A binder for this site on a bacterial RES domain-containing protein faces a chemically mixed surface, built largely from loops, where nonpolar side chains lie among charged groups and backbone atoms that need polar partners. All structures and outcomes here are computed from modelled interfaces, and none is measured.

Target sequence: MLVRVWRVVPAGHQAFDGEGTRPFGSRWVPKGLPAIYTSSTLSLAALEFFVHTDPDLLPAHLVAISADVPDDSIVREIALSGLPRTWRKIPAPAELQALGRSWIVAGKTMVLSVPSVVVPVERNYVLNPAHPEFHRIHTGEAQDFSFDPRMWKGKAGGANR

Starting minibinder, 63 residues: RENYSEEQLEIAHNKAKAYAKQYGYDMTDDEADEFVDLKVAAGGQSEGLLLIEPVREFVEDLQ

In the starting model, binder helix 1 lies against target Leu57, helices 2 and 3 meet target Phe24, and the loop between those two helices runs past target His52. This design is the parent sequence until a variant outranks it, and each variant is compared with its parent.

With p.Tyr4Gln, p.Glu47Gln and p.Gly48Lys, predicted binding is much weaker. The mutations remove a ring that rests on target Pro59, neutralize a charge near target Glu48 and replace a flexible loop glycine. The variant has no reliable pose, so the cause stays open.

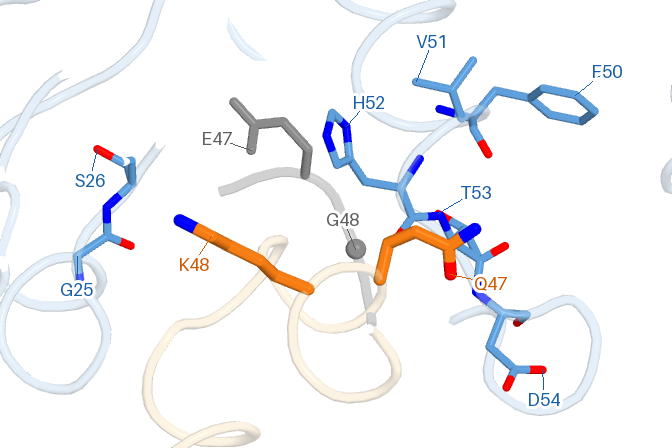
Mutations p.Glu47Gln and p.Gly48Lys are overlaid on the parent pose near target His52 and Thr53, with old side chains gray, new ones orange and target residues blue. The close-ups each come from a single predicted structure, whose polar contacts are dashed; the text goes by what most predictions agree on, which may be fewer bonds.

The pair p.Gln8Phe and p.Leu50Ile ranks worse. Binder Gln8 hydrogen-bonds to the backbone of target Leu58, which a phenyl ring cannot do, while binder Leu50 lies against target His52 and Thr53. The new contacts are too uncertain to read.

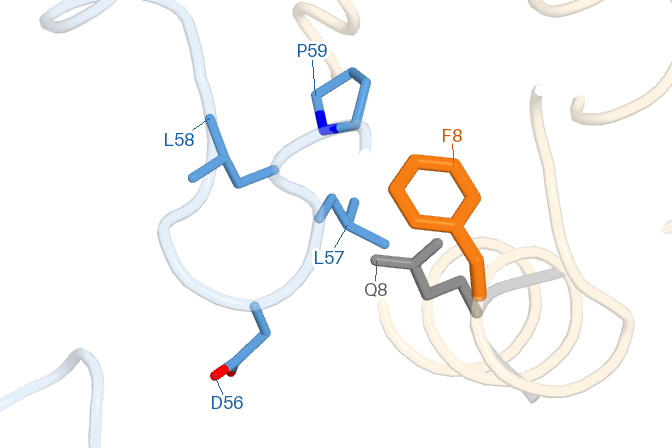
Mutation p.Gln8Phe is shown with target Asp56 through Pro59.

After p.Gln8Pro, p.Gln45Asn and p.Glu47Arg, the modelled interface deteriorates sharply. No dependable pose emerges. Proline may distort helix 1, and the shorter Asn45 may fall short of target Arg7, the hydrogen-bond partner of binder Gln45.

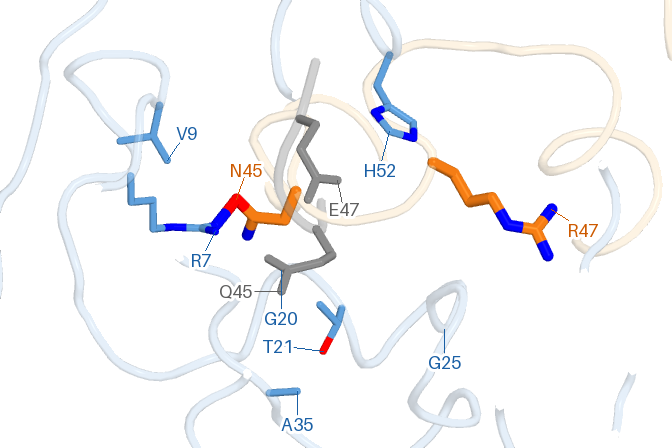
Mutations p.Gln45Asn and p.Glu47Arg appear with target Arg7, Gly20 and His52.

Combining p.Glu2Asn with p.Phe58Ile is disfavored by the calculation. Binder position 2 has no lasting contact either way, and Ile58 in helix 3 packs against target Phe24, which the original ring only grazes. These contacts do not explain the decline.

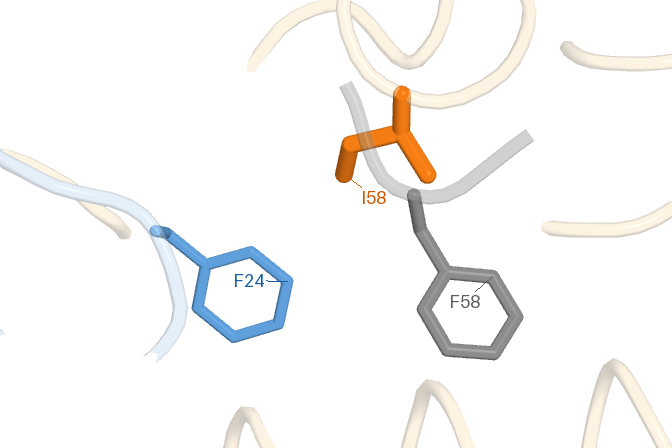
Mutation p.Phe58Ile is shown beside target Phe24.

For p.Glu2Gln, p.Glu53Lys and p.Glu57Phe, the predicted effect is strongly negative. Helix 3 loses two acids, Glu53 against target Pro91 and Glu57 near target Lys31. A more positive helix may suit that lysine poorly, but the variant cannot be placed reliably.

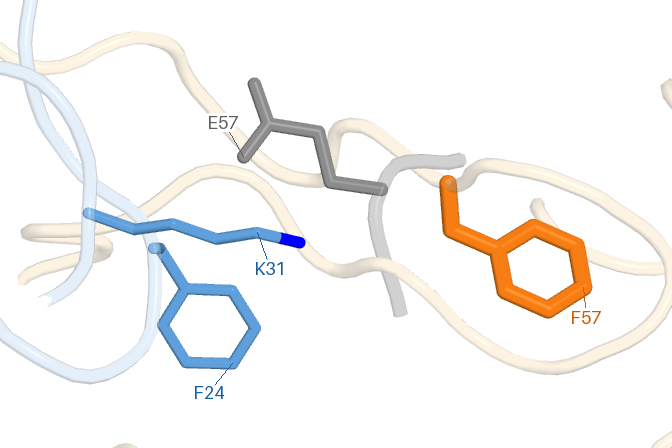
Mutation p.Glu57Phe is overlaid on the parent pose near target Phe24 and Lys31.

A variant carrying p.Gln8Asn, p.Gln45Met and p.Glu47Leu ranks worse. Binder Asn8 still touches target Leu57 but loses the hydrogen bond to target Leu58. Binder Met45 rests on target Gly20 and Thr21 without bonding to Arg7, and binder Leu47 leaves target His52. The lost polar contacts may outweigh the new packing.

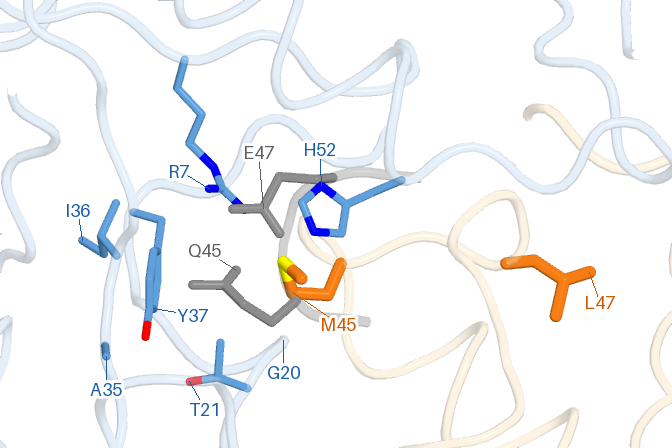
Mutations p.Gln45Met and p.Glu47Leu appear with target Arg7, Gly20, Thr21 and His52.

Introducing p.Lys39Ile and p.Gly44Phe leaves predicted binding essentially unchanged, and the parent sequence stays. In helix 2, Ile39 meets target Phe24 as lysine does, suggesting that this contact needs no charge. The new ring at binder position 44 finds no steady partner.

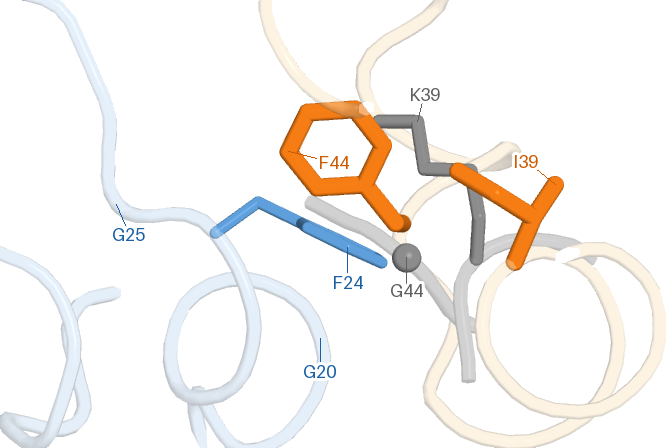
Mutations p.Lys39Ile and p.Gly44Phe appear with target Gly20, Phe24 and Gly25.

The set p.Gln8Leu, p.Ser46Thr and p.Leu50Lys is strongly disfavored by the calculation. Leucine lacks the amide that bonds to the backbone of target Leu58. In the binder loop, threonine adds a branch near target Phe49, and lysine puts a charge where a nonpolar side chain meets target His52 and Thr53. Any of these could be costly, and the pose is too uncertain to say which.

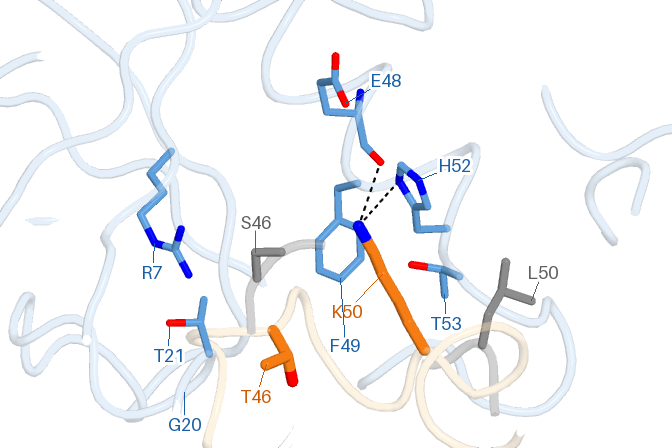
Mutations p.Leu50Lys and p.Ser46Thr are shown with target Glu48, Phe49, His52 and Thr53.

With p.Gln45His and p.Glu47Ala, the modelled interface improves, and both enter the parent sequence. Binder His45 bonds to target Arg7 through its own backbone, Ala47 only brushes target Phe49, and binder Glu57 gains a hydrogen bond to the backbone of target Gly25. Removing the acid near target Glu48 plausibly relieves repulsion. Earlier variants with larger replacements also remove it yet rank worse, so size or the accompanying mutations may matter.

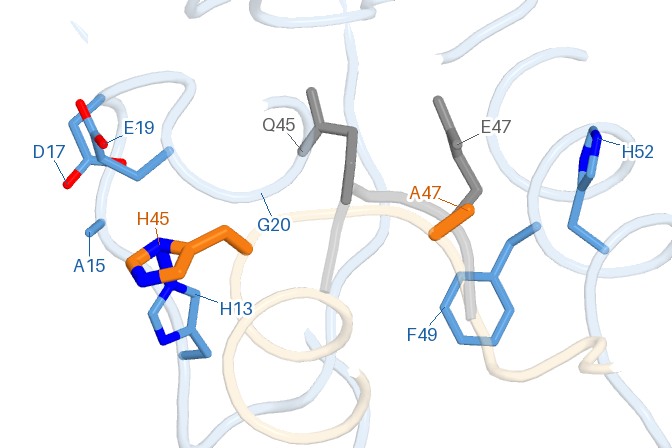
Mutations p.Gln45His and p.Glu47Ala appear with target Gly20, Phe49 and His52, with the old binder overlaid on the new pose.

Together, p.Lys15Tyr, p.Ser46Trp and p.Glu53Arg rank far worse. Tyrosine cannot reproduce the salt bridges from binder Lys15 to target Asp54 and Asp56. Added loop bulk and a reversed charge beside target Ile90 are also suspects, and no trustworthy pose distinguishes them.

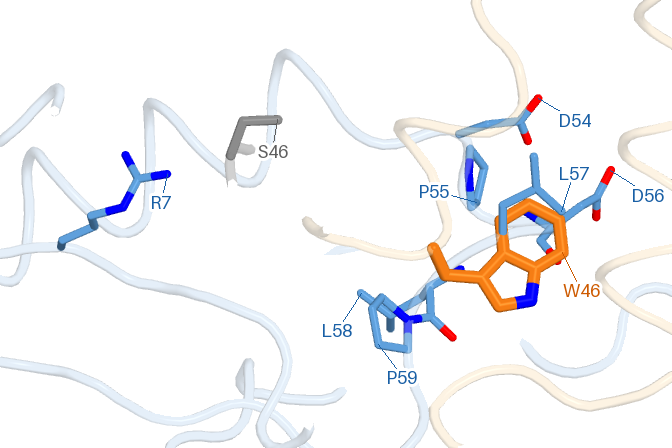
Mutation p.Ser46Trp is overlaid on the parent pose, with target Arg7 and Asp54 through Pro59.

Mutations p.Glu2Ala, p.Phe35Leu and p.Leu51Ala give weaker predicted binding. Leu35 in helix 2 still meets target Phe24, but the alanines give up the contacts of binder Glu2 with target Gly12 and binder Leu51 with target Leu57. The backbone hydrogen bonds from binder Leu49 and Leu50 to target Asp54 and His52 also disappear. Trimming position 51, at the start of helix 3, may loosen the adjoining loop.

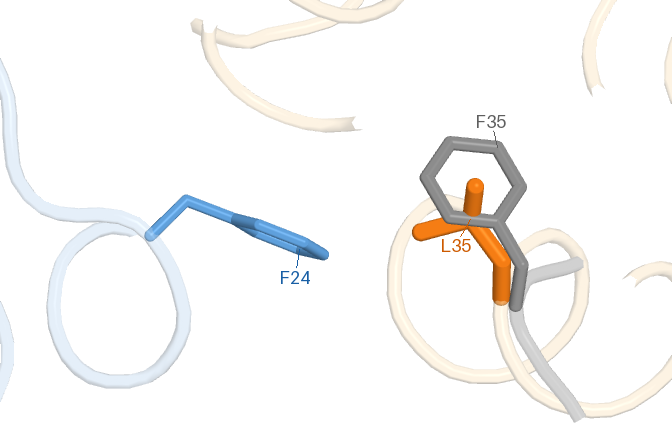
Mutation p.Phe35Leu is shown beside target Phe24.

When p.Leu38Asn, p.Leu49Phe and p.Pro54Tyr are combined, the modelled interface deteriorates greatly. Binder Leu38 covers target Pro23 and Phe24, whereas the polar Asn38 holds neither, and binder Phe35 leaves target Phe24 too. Binder Tyr54 retains contact with that ring, while binder Phe49 stays on target Leu57 but moves its backbone bond from target Asp54 to His52. Lost nonpolar packing along helix 2 is a likely contributor.

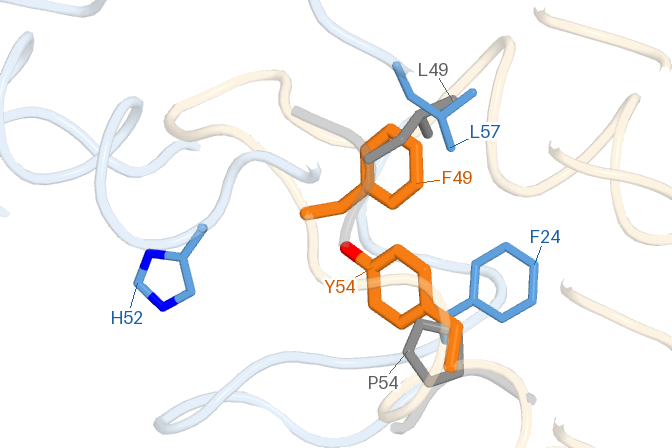
Mutations p.Leu49Phe and p.Pro54Tyr appear with target Phe24, His52 and Leu57.

The predicted effect of p.Tyr4Phe, p.Lys15Gln and p.Ala47Leu is strongly negative. Binder Phe4 keeps target Pro59 and adds Leu57, and binder Leu47 finds no lasting partner. In helix 1, Gln15 offers a neutral hydrogen bond to target Asp54 in place of salt bridges to Asp54 and Asp56. The missing charge beside this acidic pair seems the clearest cost, although the variant does not isolate it.

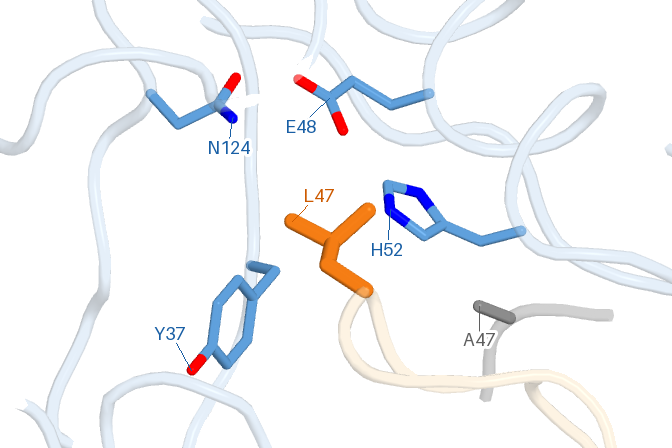
Mutation p.Ala47Leu appears with target Tyr37, Glu48 and His52, with the old binder overlaid on the new pose.

A variant with p.Ala12Leu and p.Gly44Tyr ranks worse. Binder Leu12 keeps alanine's contact with target Leu57, and the new loop tyrosine only skims target Pro10. The binder shifts, breaking its backbone bonds from His45 to target Arg7 and from Leu49 to target Asp54. Extra bulk at either position may push the loop out of place.

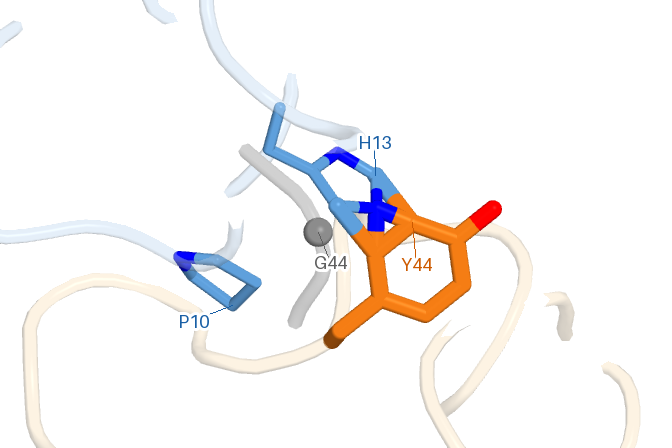
Mutation p.Gly44Tyr is shown with target Pro10 and His13.

With p.Gln8Glu and p.Glu57Ser, predicted binding is weaker. Binder Glu8 loses the bond to the backbone of target Leu58, perhaps because a carboxylate cannot donate a hydrogen bond as an amide can. Binder Ser57 stays against target Phe24 and bonds to its backbone instead of that of Gly25. The loop's bonds to target Arg7 and Asp54 are again lost.

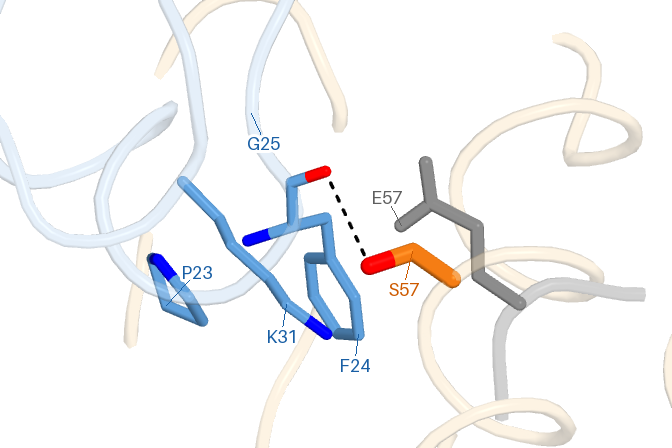
Mutation p.Glu57Ser appears with target Pro23, Phe24, Gly25 and Lys31.

The combination of p.Gly44Tyr, p.Leu50Asp and p.Gln63Ala is disfavored by the calculation. Binder Tyr44 scarcely reaches target Arg7, and the terminal position 63 has no regular partner before or after. Binder Asp50 still touches target His52 but lacks leucine's backbone bond to it, and the neighboring bond to target Asp54 also goes. An acid may sit poorly along this already acidic stretch of the target.

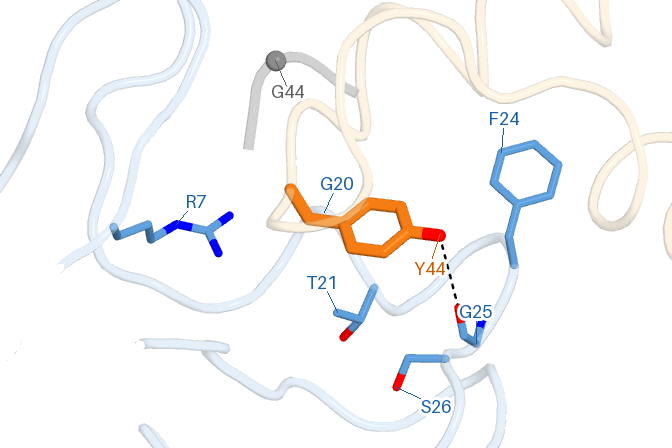
Mutation p.Gly44Tyr appears with target Arg7, Gly20 and Phe24, with the old binder overlaid on the new pose.

For p.Ser46Leu, p.Leu49Val and p.Glu53Ile, the predicted effect is negative. In a shifted pose, binder Leu46 reaches target Leu57, while binder Val49 loses both that contact and the backbone bond to target Asp54. Binder position 53 moves from target Ile90 to Pro91. The new nonpolar contacts apparently do not make up for those displaced.

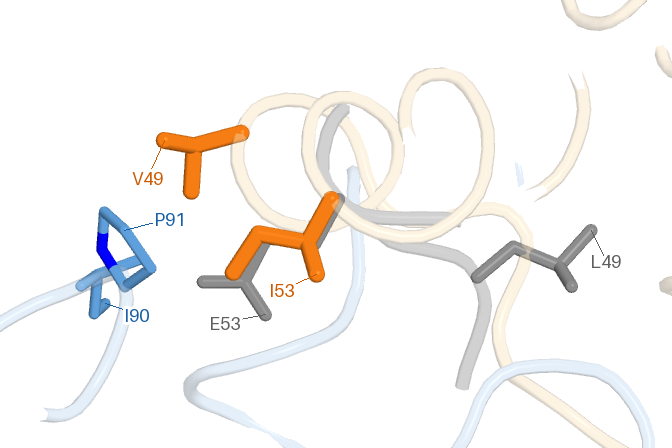
Mutations p.Leu49Val and p.Glu53Ile appear with target Ile90 and Pro91, with the old binder overlaid on the new pose.

With p.Lys39Tyr, p.Ala42Ser and p.Pro54Val, predicted binding is much stronger, and all three enter the parent sequence. Binder Tyr39 only grazes target Phe24 and Leu57, where lysine rests on Phe24. Ser42 keeps alanine's contacts with target Gly20 and Pro23, and Val54 keeps proline's with target Phe24, so local contacts do little to explain the gain. The pose shifts, however: binder Asn3 trades target Pro10 and Gly12 for Ala11, Pro59 and Ala60, and binder His45 releases target Arg7. Replacing proline restores a backbone NH in helix 3 and may let the binder settle differently, but no single mutation can be credited.

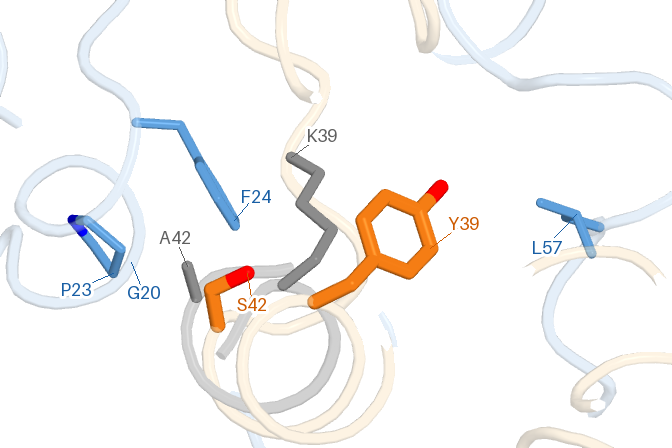
Mutations p.Ala42Ser and p.Lys39Tyr are shown with target Gly20, Pro23, Phe24 and Leu57.

This variant is the best overall. It carries p.Lys39Tyr, p.Ala42Ser, p.Gln45His, p.Glu47Ala and p.Pro54Val, ranks far better than the starting design and has a confidently predicted interface.

Final sequence: RENYSEEQLEIAHNKAKAYAKQYGYDMTDDEADEFVDLYVASGGHSAGLLLIEVVREFVEDLQ

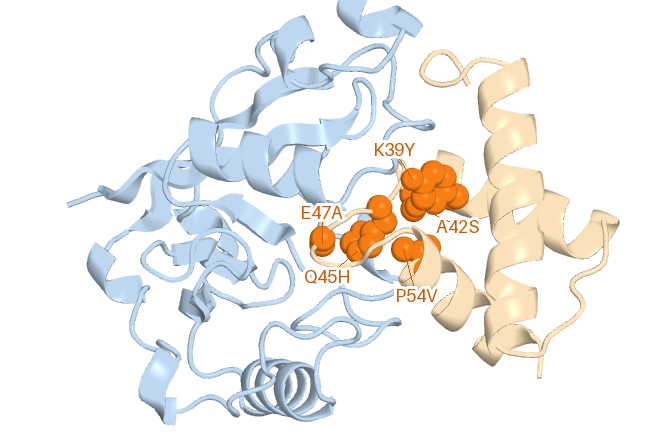
The final complex is shown with the target pale blue, the binder pale orange and the side chains that differ from the start as orange spheres.

Against this target, the predictions favor nonpolar cover for two patches, with complementary charges alongside. Target Phe24 is surrounded by binder Phe35, Leu38, Val54 and Phe58, while binder Glu57, Glu60 and Asp61 form salt bridges with target Lys31. Target Leu57 is met by binder Tyr4, Ile11 and Ala12, while the positive charge of binder Lys15 pairs with target Asp54 and Asp56. Amide side chains at binder positions 3 and 8 supply hydrogen bonds to the target backbone.

Between the patches, the favored binder places a small residue at 42 against target Gly20 and Pro23, histidine at 45 to bond with the backbone of target Gly20 and Gly25, alanine at 47 against target Tyr37, and leucine at 50 against target His52 and Ile90. The calculation disfavors variants that remove the charge at binder position 15, replace Gln8, make 38 or 50 polar, put a base at 53 or add bulk at 46. Because the mutations come in groups, each of these preferences is an inference from combined changes.